# Nanobody swaps at an interface with dihydrofolate reductase

Target, dihydrofolate reductase from Pseudomonadota: MRNALIVAMSRNHVIGRNNALPWYLPGDLKYFKQATMGKPILMGRKTFDSIGRPLPGRLNLVITRDDQWEAPTGAVAEPSLESAIHRASAQAELDGAGEIMVIGGGQIYDLALPLIDRMYVTLVHDEVDGDAFFPSVDWSEWEEVGREDFQASGNNPYDYSFVVFDRKDRAK

Starting nanobody binder, numbered sequentially along the chain: QLQLVESGGGLVQAGGSMRLSCAASGTSSFYYAGWHRQAPGKQRELVAKIVGGSASYDDSVKGRFTISRDNTKNTVYLQMNSLKVEDTAVYYCAAVARMYDPEEYWGQGTQVTVSS

Predicted starting complex, target first:
């Protein structure tokens, strides 16, 4: 079982603005769907509220300490990242999925990063104003194992890349 | 299930102003909204968009057009000032309702005609 995260960030590490992605990248939205489909997805309450409904075809685990919050059908509330990972791992095993996917936001990424084996990163090749940021990463611990580059086109003003990083010490 | 209805188009003299509205019906809010236009014999082009609270504009309309939204009314606006004959087109609203839900919805369009 692999613990993974998926994130899109700008050159200045912005991941959000006003509780949403600060860009509209249809190719990235399709990539996100393809990468997460059939896998448990783990997120904080703000990210769930920004999405606005449980994402179909994936077990939606919402990490919140608010025990009064009622998860809608298609989502499950978990009191901690650790309990969410435990439940996600059990579900992924039953489904034969092979990995679980942390999808944000910034606090959840920060808590999860020490436990992550793989990062699916969309790099947006520009500086963008935002109010949510990806946590600092010691890149010496990570190996780039895949990359696809895309140029700005059509309604998208950004060059961007899909990059996959594996943690160097997880081969144990 | 997001439906978009544009309104506010019509005939206006060059130099004039007009405000377009795009009202959403259903249970969704806007993650992304954009105004496009298609002039006779031309391809549809994006003129303004709003995402994450930030607006951006095609160079041909910068300083003249302003996109805004009212999330409490699920409505996106295009304020068009200093209109030119070249702005004559059918204007379309496009929206994506939810982050990580990539379905794009389009309105039926509203005609804007700028007379000299």
């Amino acid at each position: 079982m692999r613990n993974a995260l998926i994130v899109a960030m700008s050159r200045n590490h912005v991941i959000g603005r006003n509780n949403a992605l600060p860009w509209y990248l249809p190719g990235d939205l399709k990539y996100f769907k393809q990468a997460t489909m059939g896998k448990p997805i783990l997120m904080g309450r703000k990210t769930f509220d920004s999405i606005g409904r449980p994402l179909p075809g994936r077990l939606n685990l919402v990490i919140t300490r608010d025990d009064q919050w009622e998860a809608p059908t298609g989502a499950v509330a978990e009191p901690s990242l650790e309990s969410a990972i435990h439940r996600a791992s059990a579900q992924a095993e039953l489904d034969g999925a092979g990995e679980i996917m942390v999808i944000g936001g910034g606090q959840i990424y920060d808590l999860a990063l020490p436990l992550i084996d793989r990062m699916y990163v969309t790099l947006v090749h520009d500086e963008v104003d935002g109010d949510a940021f990806f946590p600092s990463v010691d890149w010496s611990e990570w190996e780039e194992v895949g990359r696809e580059d895309f140029q700005a086109s059509g309604n998208n003003p950004y060059d961007y890349s899909f990059v996959v990083f594996d943690r160097k010490d997880r081969a144990k | 299930q997001l439906q978009l209805v544009e309104s506010g188009g019509g005939l206006v003299q060059a130099g004039g102003s007009m405000r377009l509205s795009c009202a959403a019906s259903g249970t969704s809010s806007f993650y992304y909204a954009g105004w496009h236009r298609q002039a006779p014999g031309k391809q549809r082009e994006l003129v303004a968009k709003i995402v994450g609270g930030s607006a951006s504009y095609d160079d041909s309309v910068k300083g003249r057009f302003t996109i805004s939204r009212d999330n409490t009314k699920n409505t996106v606006y295009l304020q068009m000032n200093s209109l030119k004959v070249e702005d004559t087109a059918v204007y379309y609203c496009a929206a994506v309702a939810r982050m990580y839900d990539p379905e794009e919805y389009w309105g039926q369009g509203t005609q804007v005609t700028v007379s000299s």

All structures and binding outcomes described here come from computation rather than measurement.

## CDR3 and CDR1 contacts

With the CDR3 swap D101→G, binding is expected to fall sharply relative to the starting design, the first parent. Binder D101 forms a salt bridge with target R53, which glycine cannot do. The mutant has no reliable predicted placement, suggesting that this charge pair, or the loop shape around it, anchors CDR3.

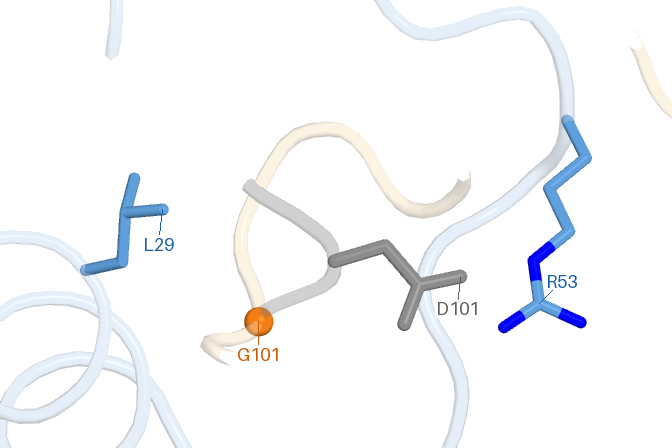
D101→G laid onto the parent's pose near target L29 and R53, with the old side chain gray, the new one orange and target residues blue. Throughout, dashed lines are the polar contacts of just the one model drawn; the text goes by what most predictions agree on, which may be fewer bonds.

Y31→F in CDR1 with P102→D in CDR3 is likely an improvement, and this mutant becomes the parent. Binder residue 31 still touches target L21 but loses A20 and a hydrogen bond to the W23 backbone. Residue 102 stays against target L29 and adds a salt bridge to K33. That bridge may outweigh the losses, though neither swap is tested alone.

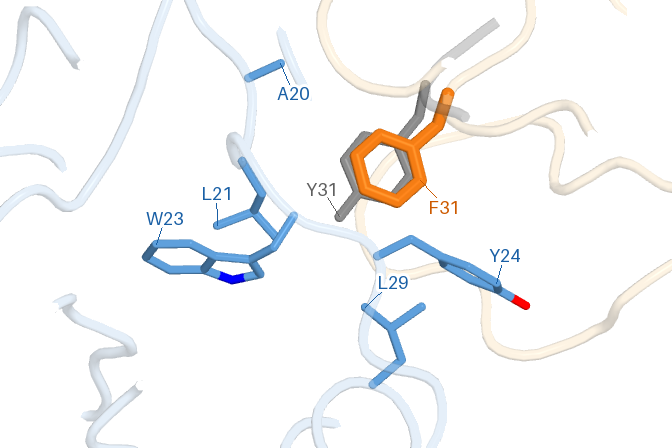
Y31→F among target A20, L21, W23, Y24 and L29.

Given E104→P in CDR3, the mutant is expected to fall far short of the parent. Binder E104 hydrogen-bonds to target Y24. Proline removes that group and constrains the backbone, and either effect could explain why the complex can no longer be modelled with confidence.

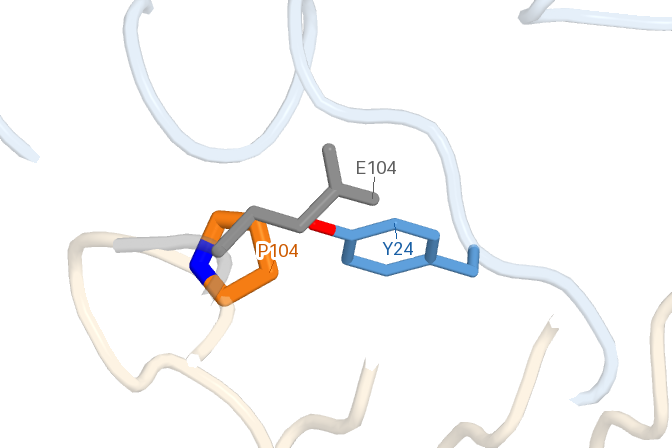
E104→P beside target Y24.

## CDR2 and the CDR3 contact with target R53

The model says S54→D in CDR2 with R98→D in CDR3 weakens the interface. Binder residue 54 trades its hydrogen bond to target R17 for a salt bridge. Residue 98, still against target R53, turns a like-charge encounter into another salt bridge. Both changes look favorable, so the contacts do not explain the loss.

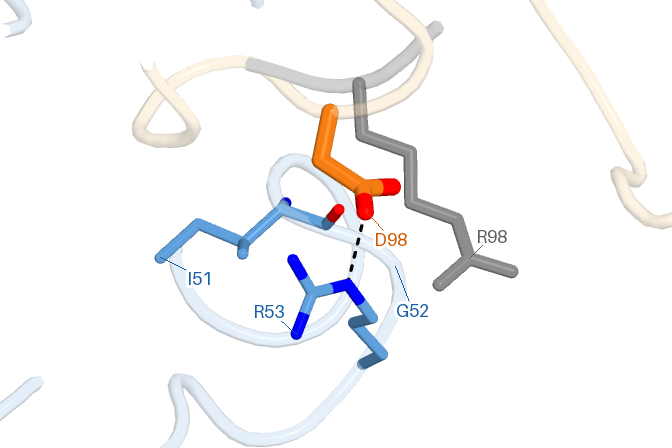
R98→D near target I51, G52 and R53.

Once V51→F in CDR2 and R98→W are introduced, predicted binding drops far below the parent's. Binder residue 51 adds target P22 to its contacts with W23 and Y24, while residue 98 spreads from target R53 onto I51 and G52. One or both rings may be too bulky to sit comfortably, despite touching more surface.

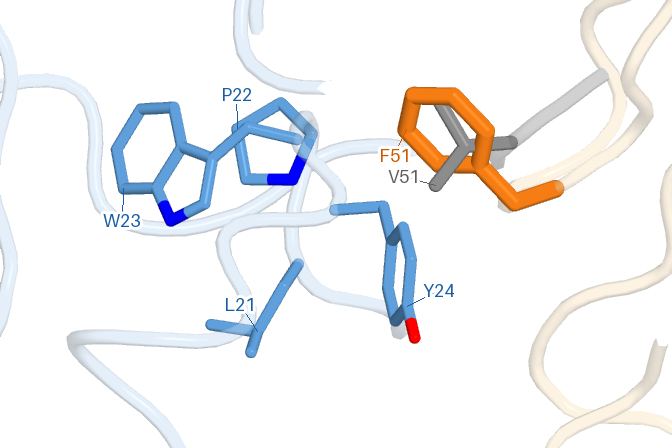
V51→F near target L21, P22, W23 and Y24.

## The nonpolar contacts of CDR3

V96→L with D102→W is likely a major setback. In the parent, binder V96 rests on target Y24, and D102 touches target L29 and pairs with K33. The mutant's position on the target is uncertain. Added bulk and the lost charge pair are both plausible causes.

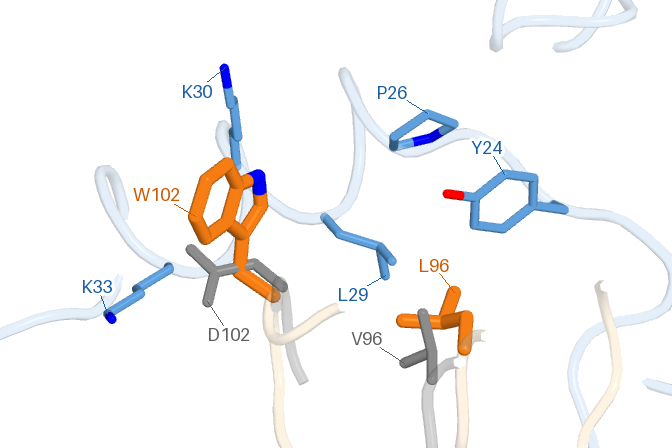
D102→W and V96→L with target Y24, P26, L29, K30 and K33.

Given V96→Q and M99→I, binding is expected to lag far behind the parent's, and no dependable bound arrangement emerges. Glutamine puts a polar group where binder V96 meets target Y24. Isoleucine, shorter and branched, may be unable to follow binder M99 across target A20, L21, S50 and I51. Their effects cannot be separated here.

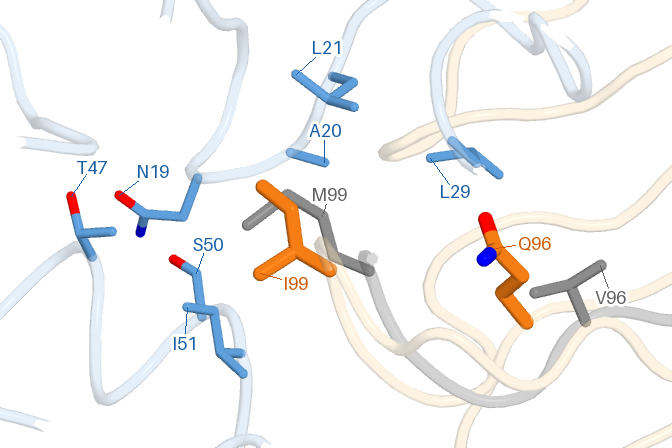
M99→I and V96→Q with target residues including A20, L21, S50 and I51.

According to the model, Y100→E with D101→Q greatly weakens the interface. Binder Y100 sits among target L21, F32, I51 and L55, a hydrophobic setting ill suited to a carboxylate. Glutamine also lacks the charge that pairs D101 with target R53. Either swap could account for the mutant's unresolved placement.

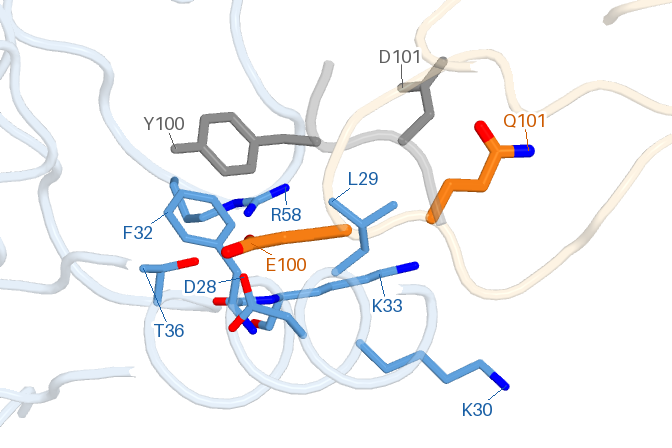
Y100→E and D101→Q laid onto the parent's pose, with target residues including L29, F32, K33 and R58.

## Binder contacts along the target's loops

With R98→Y alone, binding is expected to increase, and the swap is carried forward. Binder R98 lies against target R53, bringing two positive charges together. Tyrosine keeps that contact and also touches target G52. The gain plausibly comes from replacing repulsion with a flat, neutral ring, a good partner for arginine.

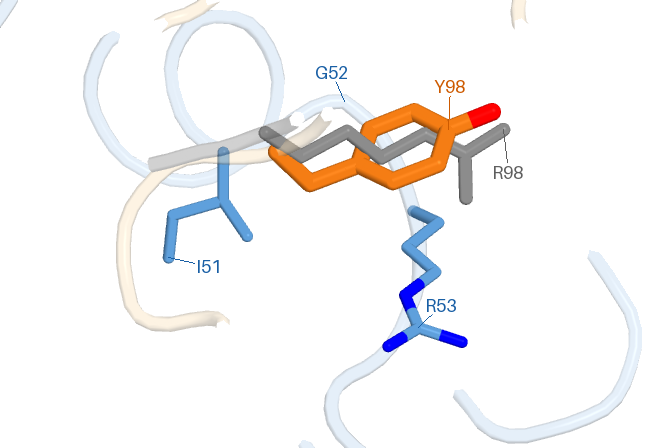
R98→Y near target I51, G52 and R53.

G52→L in CDR2 is likely a large step backward. Binder G52 only grazes target R17, N18 and A20, whereas leucine rests against A20. This turn may have little room for a side chain, or may need backbone angles that favor glycine.

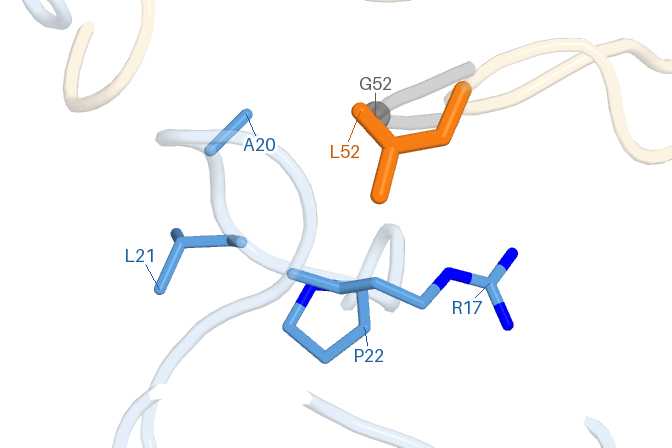
Binder G52→L near target R17, A20, L21 and P22.

Given Y32→M in CDR1 and G53→N in CDR2, the mutant is expected to bind much less well than the parent. Binder residue 32 still touches target Y24, residue 53 has no persistent contact in either form, and binder K49 gains a hydrogen bond to the target N155 backbone. The contacts offer no clear cause, though losing the ring or glycine's flexibility could matter.

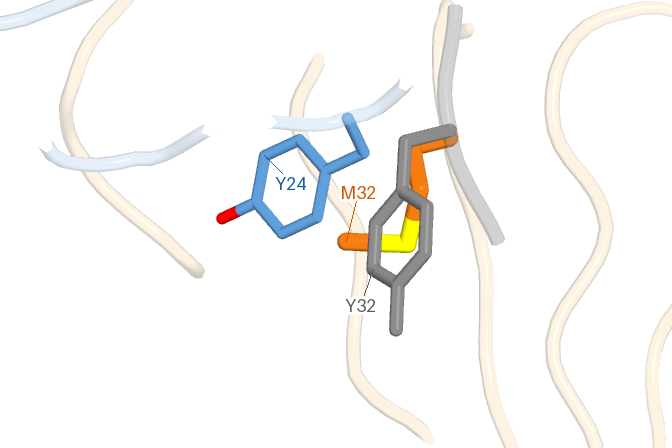
Y32→M beside target Y24.

The model indicates that Y98→L severely weakens the interface. Leucine stays against target R53 but loses target G52. Since both side chains are neutral, tyrosine's advantage probably involves its aromatic face or reach as well as its lack of positive charge.

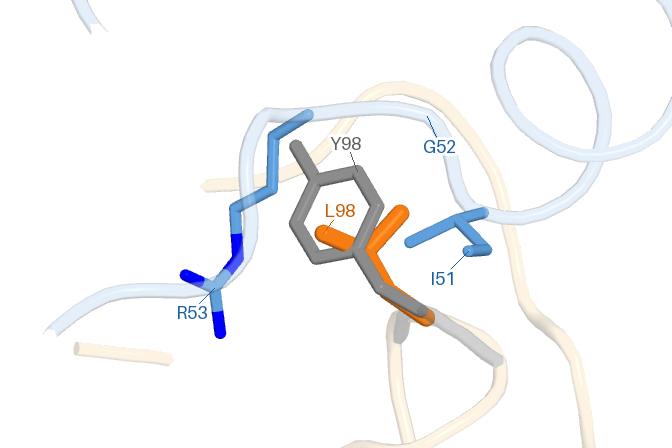
Y98→L near target I51, G52 and R53.

Once F31→R is made, binding is expected to decrease steeply. In the current parent, binder F31 lies on target A20 and L21, whereas arginine hydrogen-bonds to the target S50 backbone. The polar bond appears to be poor compensation for leaving that nonpolar patch, even with a new contact between binder K49 and target Y24.

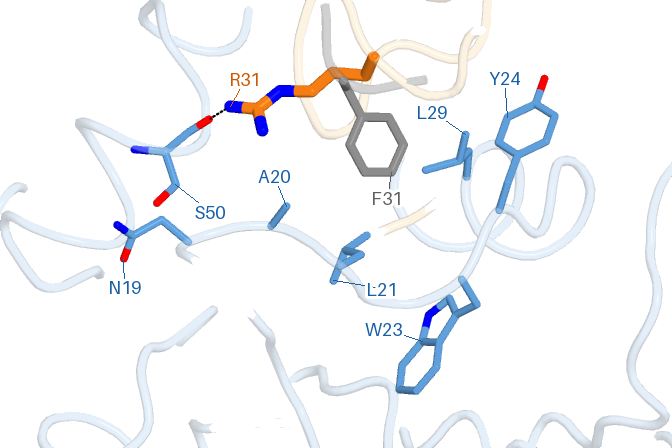
F31→R with target residues including A20, L21, Y24 and S50.

Y32→F with Y100→F is likely a setback. Binder residue 32 keeps target Y24, residue 100 keeps target L21, F32, I51 and L55, and binder K49 gains a hydrogen bond to the target N155 backbone. At least one tyrosine hydroxyl seems useful, but the contacts show neither which nor why.

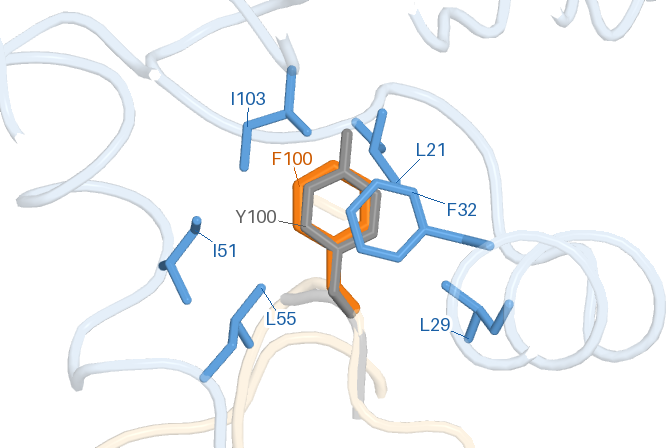
Y100→F among target L21, L29, F32, I51, L55 and I103.

## The CDR1 and CDR2 rim

Given F30→L in CDR1 and S54→T in CDR2, the mutant is expected to surpass the parent, and both swaps are kept. Binder residue 30 has no stable target contact before or after. S54 only brushes target R17 in the parent, whereas threonine both hydrogen-bonds to it and lies against it. The added methyl may help seat the hydroxyl, although an indirect contribution from L30 cannot be excluded.

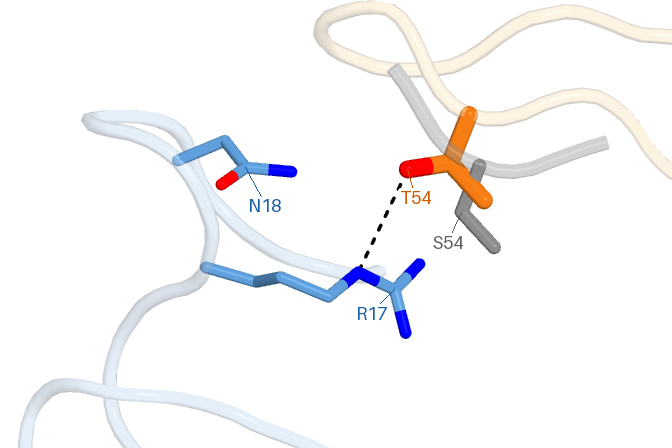
S54→T beside target R17 and N18.

The model says A55→P in CDR2 leaves the interface about as strong as before, so the parent is retained. Neither side chain engages the target consistently, and the binder backbone apparently tolerates proline here.

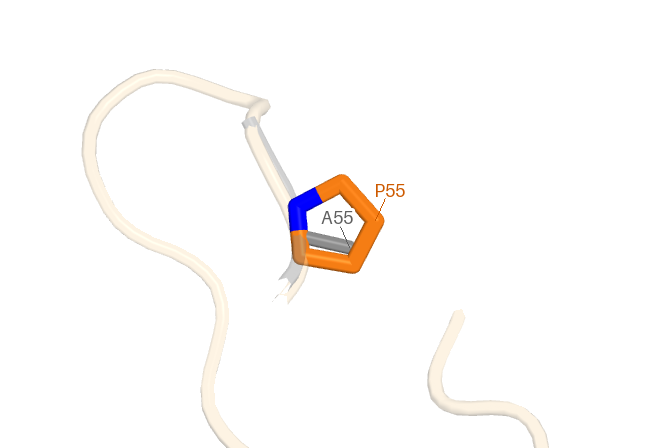
A55→P, with no target residue close enough to be drawn.

## CDR1 at target Y24 and the middle of CDR3

With Y32→V and the reversion Y98→R, predicted binding falls far below the parent's. Valine still touches target Y24. Arginine keeps target G52 and R53 but restores the like-charge encounter. Elsewhere, binder T54 loses its packing against target R17, Y100 exchanges target L55 for L29, D102 leaves target L29, and K49 gains a hydrogen bond to the target N155 backbone. Together, the swaps seem to unsettle the wider interface.

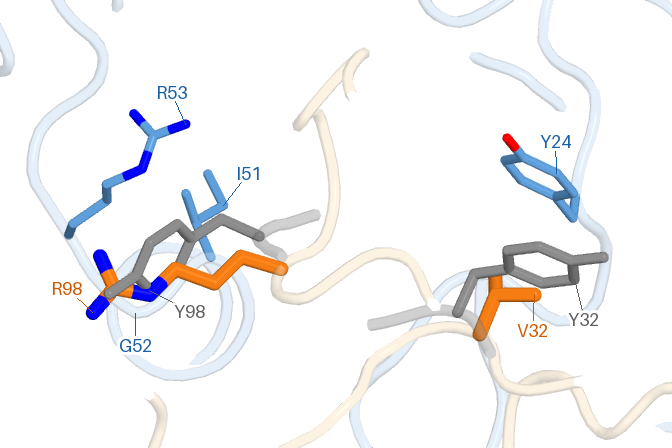
Y98→R and Y32→V with target Y24, I51, G52 and R53.

M99→V is likely a severe setback. Binder M99 spans target A20, L21, S50 and I51, while valine reaches only L21 and I51. Although binder Y98 gains a contact with target I51, methionine's length and flexibility appear important for bridging the two stretches of target chain.

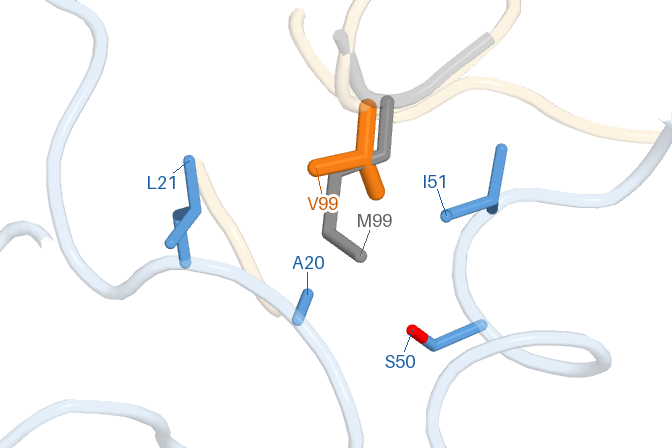
M99→V among target A20, L21, S50 and I51.

## The whole interface

The best design carries F30→L, Y31→F, S54→T, R98→Y and P102→D. It is predicted to bind far better than the starting nanobody, and its interface is modelled with confidence.

Final sequence: QLQLVESGGGLVQAGGSMRLSCAASGTSSLFYAGWHRQAPGKQRELVAKIVGGTASYDDSVKGRFTISRDNTKNTVYLQMNSLKVEDTAVYYCAAVAYMYDDEEYWGQGTQVTVSS

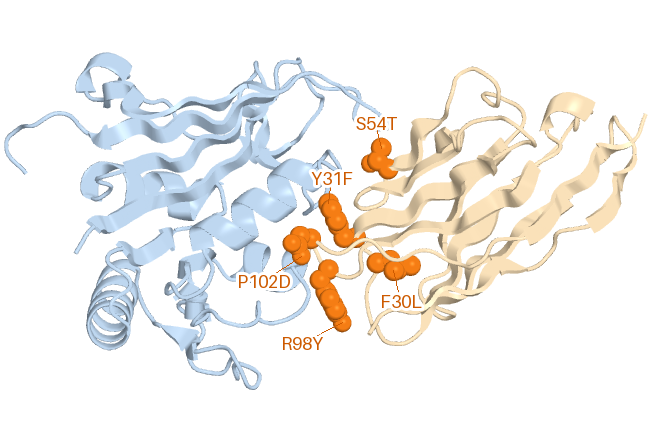
The final complex, with the target pale blue, the binder pale orange and side chains that differ from the start as orange spheres.

The predictions favor a binder whose CDR3 carries most of the interface. At its center are Y100 among target L21, F32, I51 and L55, a long, flexible M99, and a neutral, aromatic Y98 against target R53. Acidic side chains complete it: D101 pairs with target R53, D102 with target K33, and E104 hydrogen-bonds to target Y24. Around CDR3, the favored design places F31 on target A20 and L21 and a small hydroxyl-bearing T54 at target R17. Binder Y32, V51 and V96 provide aromatic and compact nonpolar contacts to target Y24.

Single swaps argue against glycine at binder position 101, proline at 104, arginine at 31 or 98, leucine at 52 or 98, and valine at 99. With less certainty, paired swaps discourage added bulk at 51 and 96 and replacing the tyrosines at 32 and 100. Extra contacts or salt bridges alone do not ensure stronger predicted binding.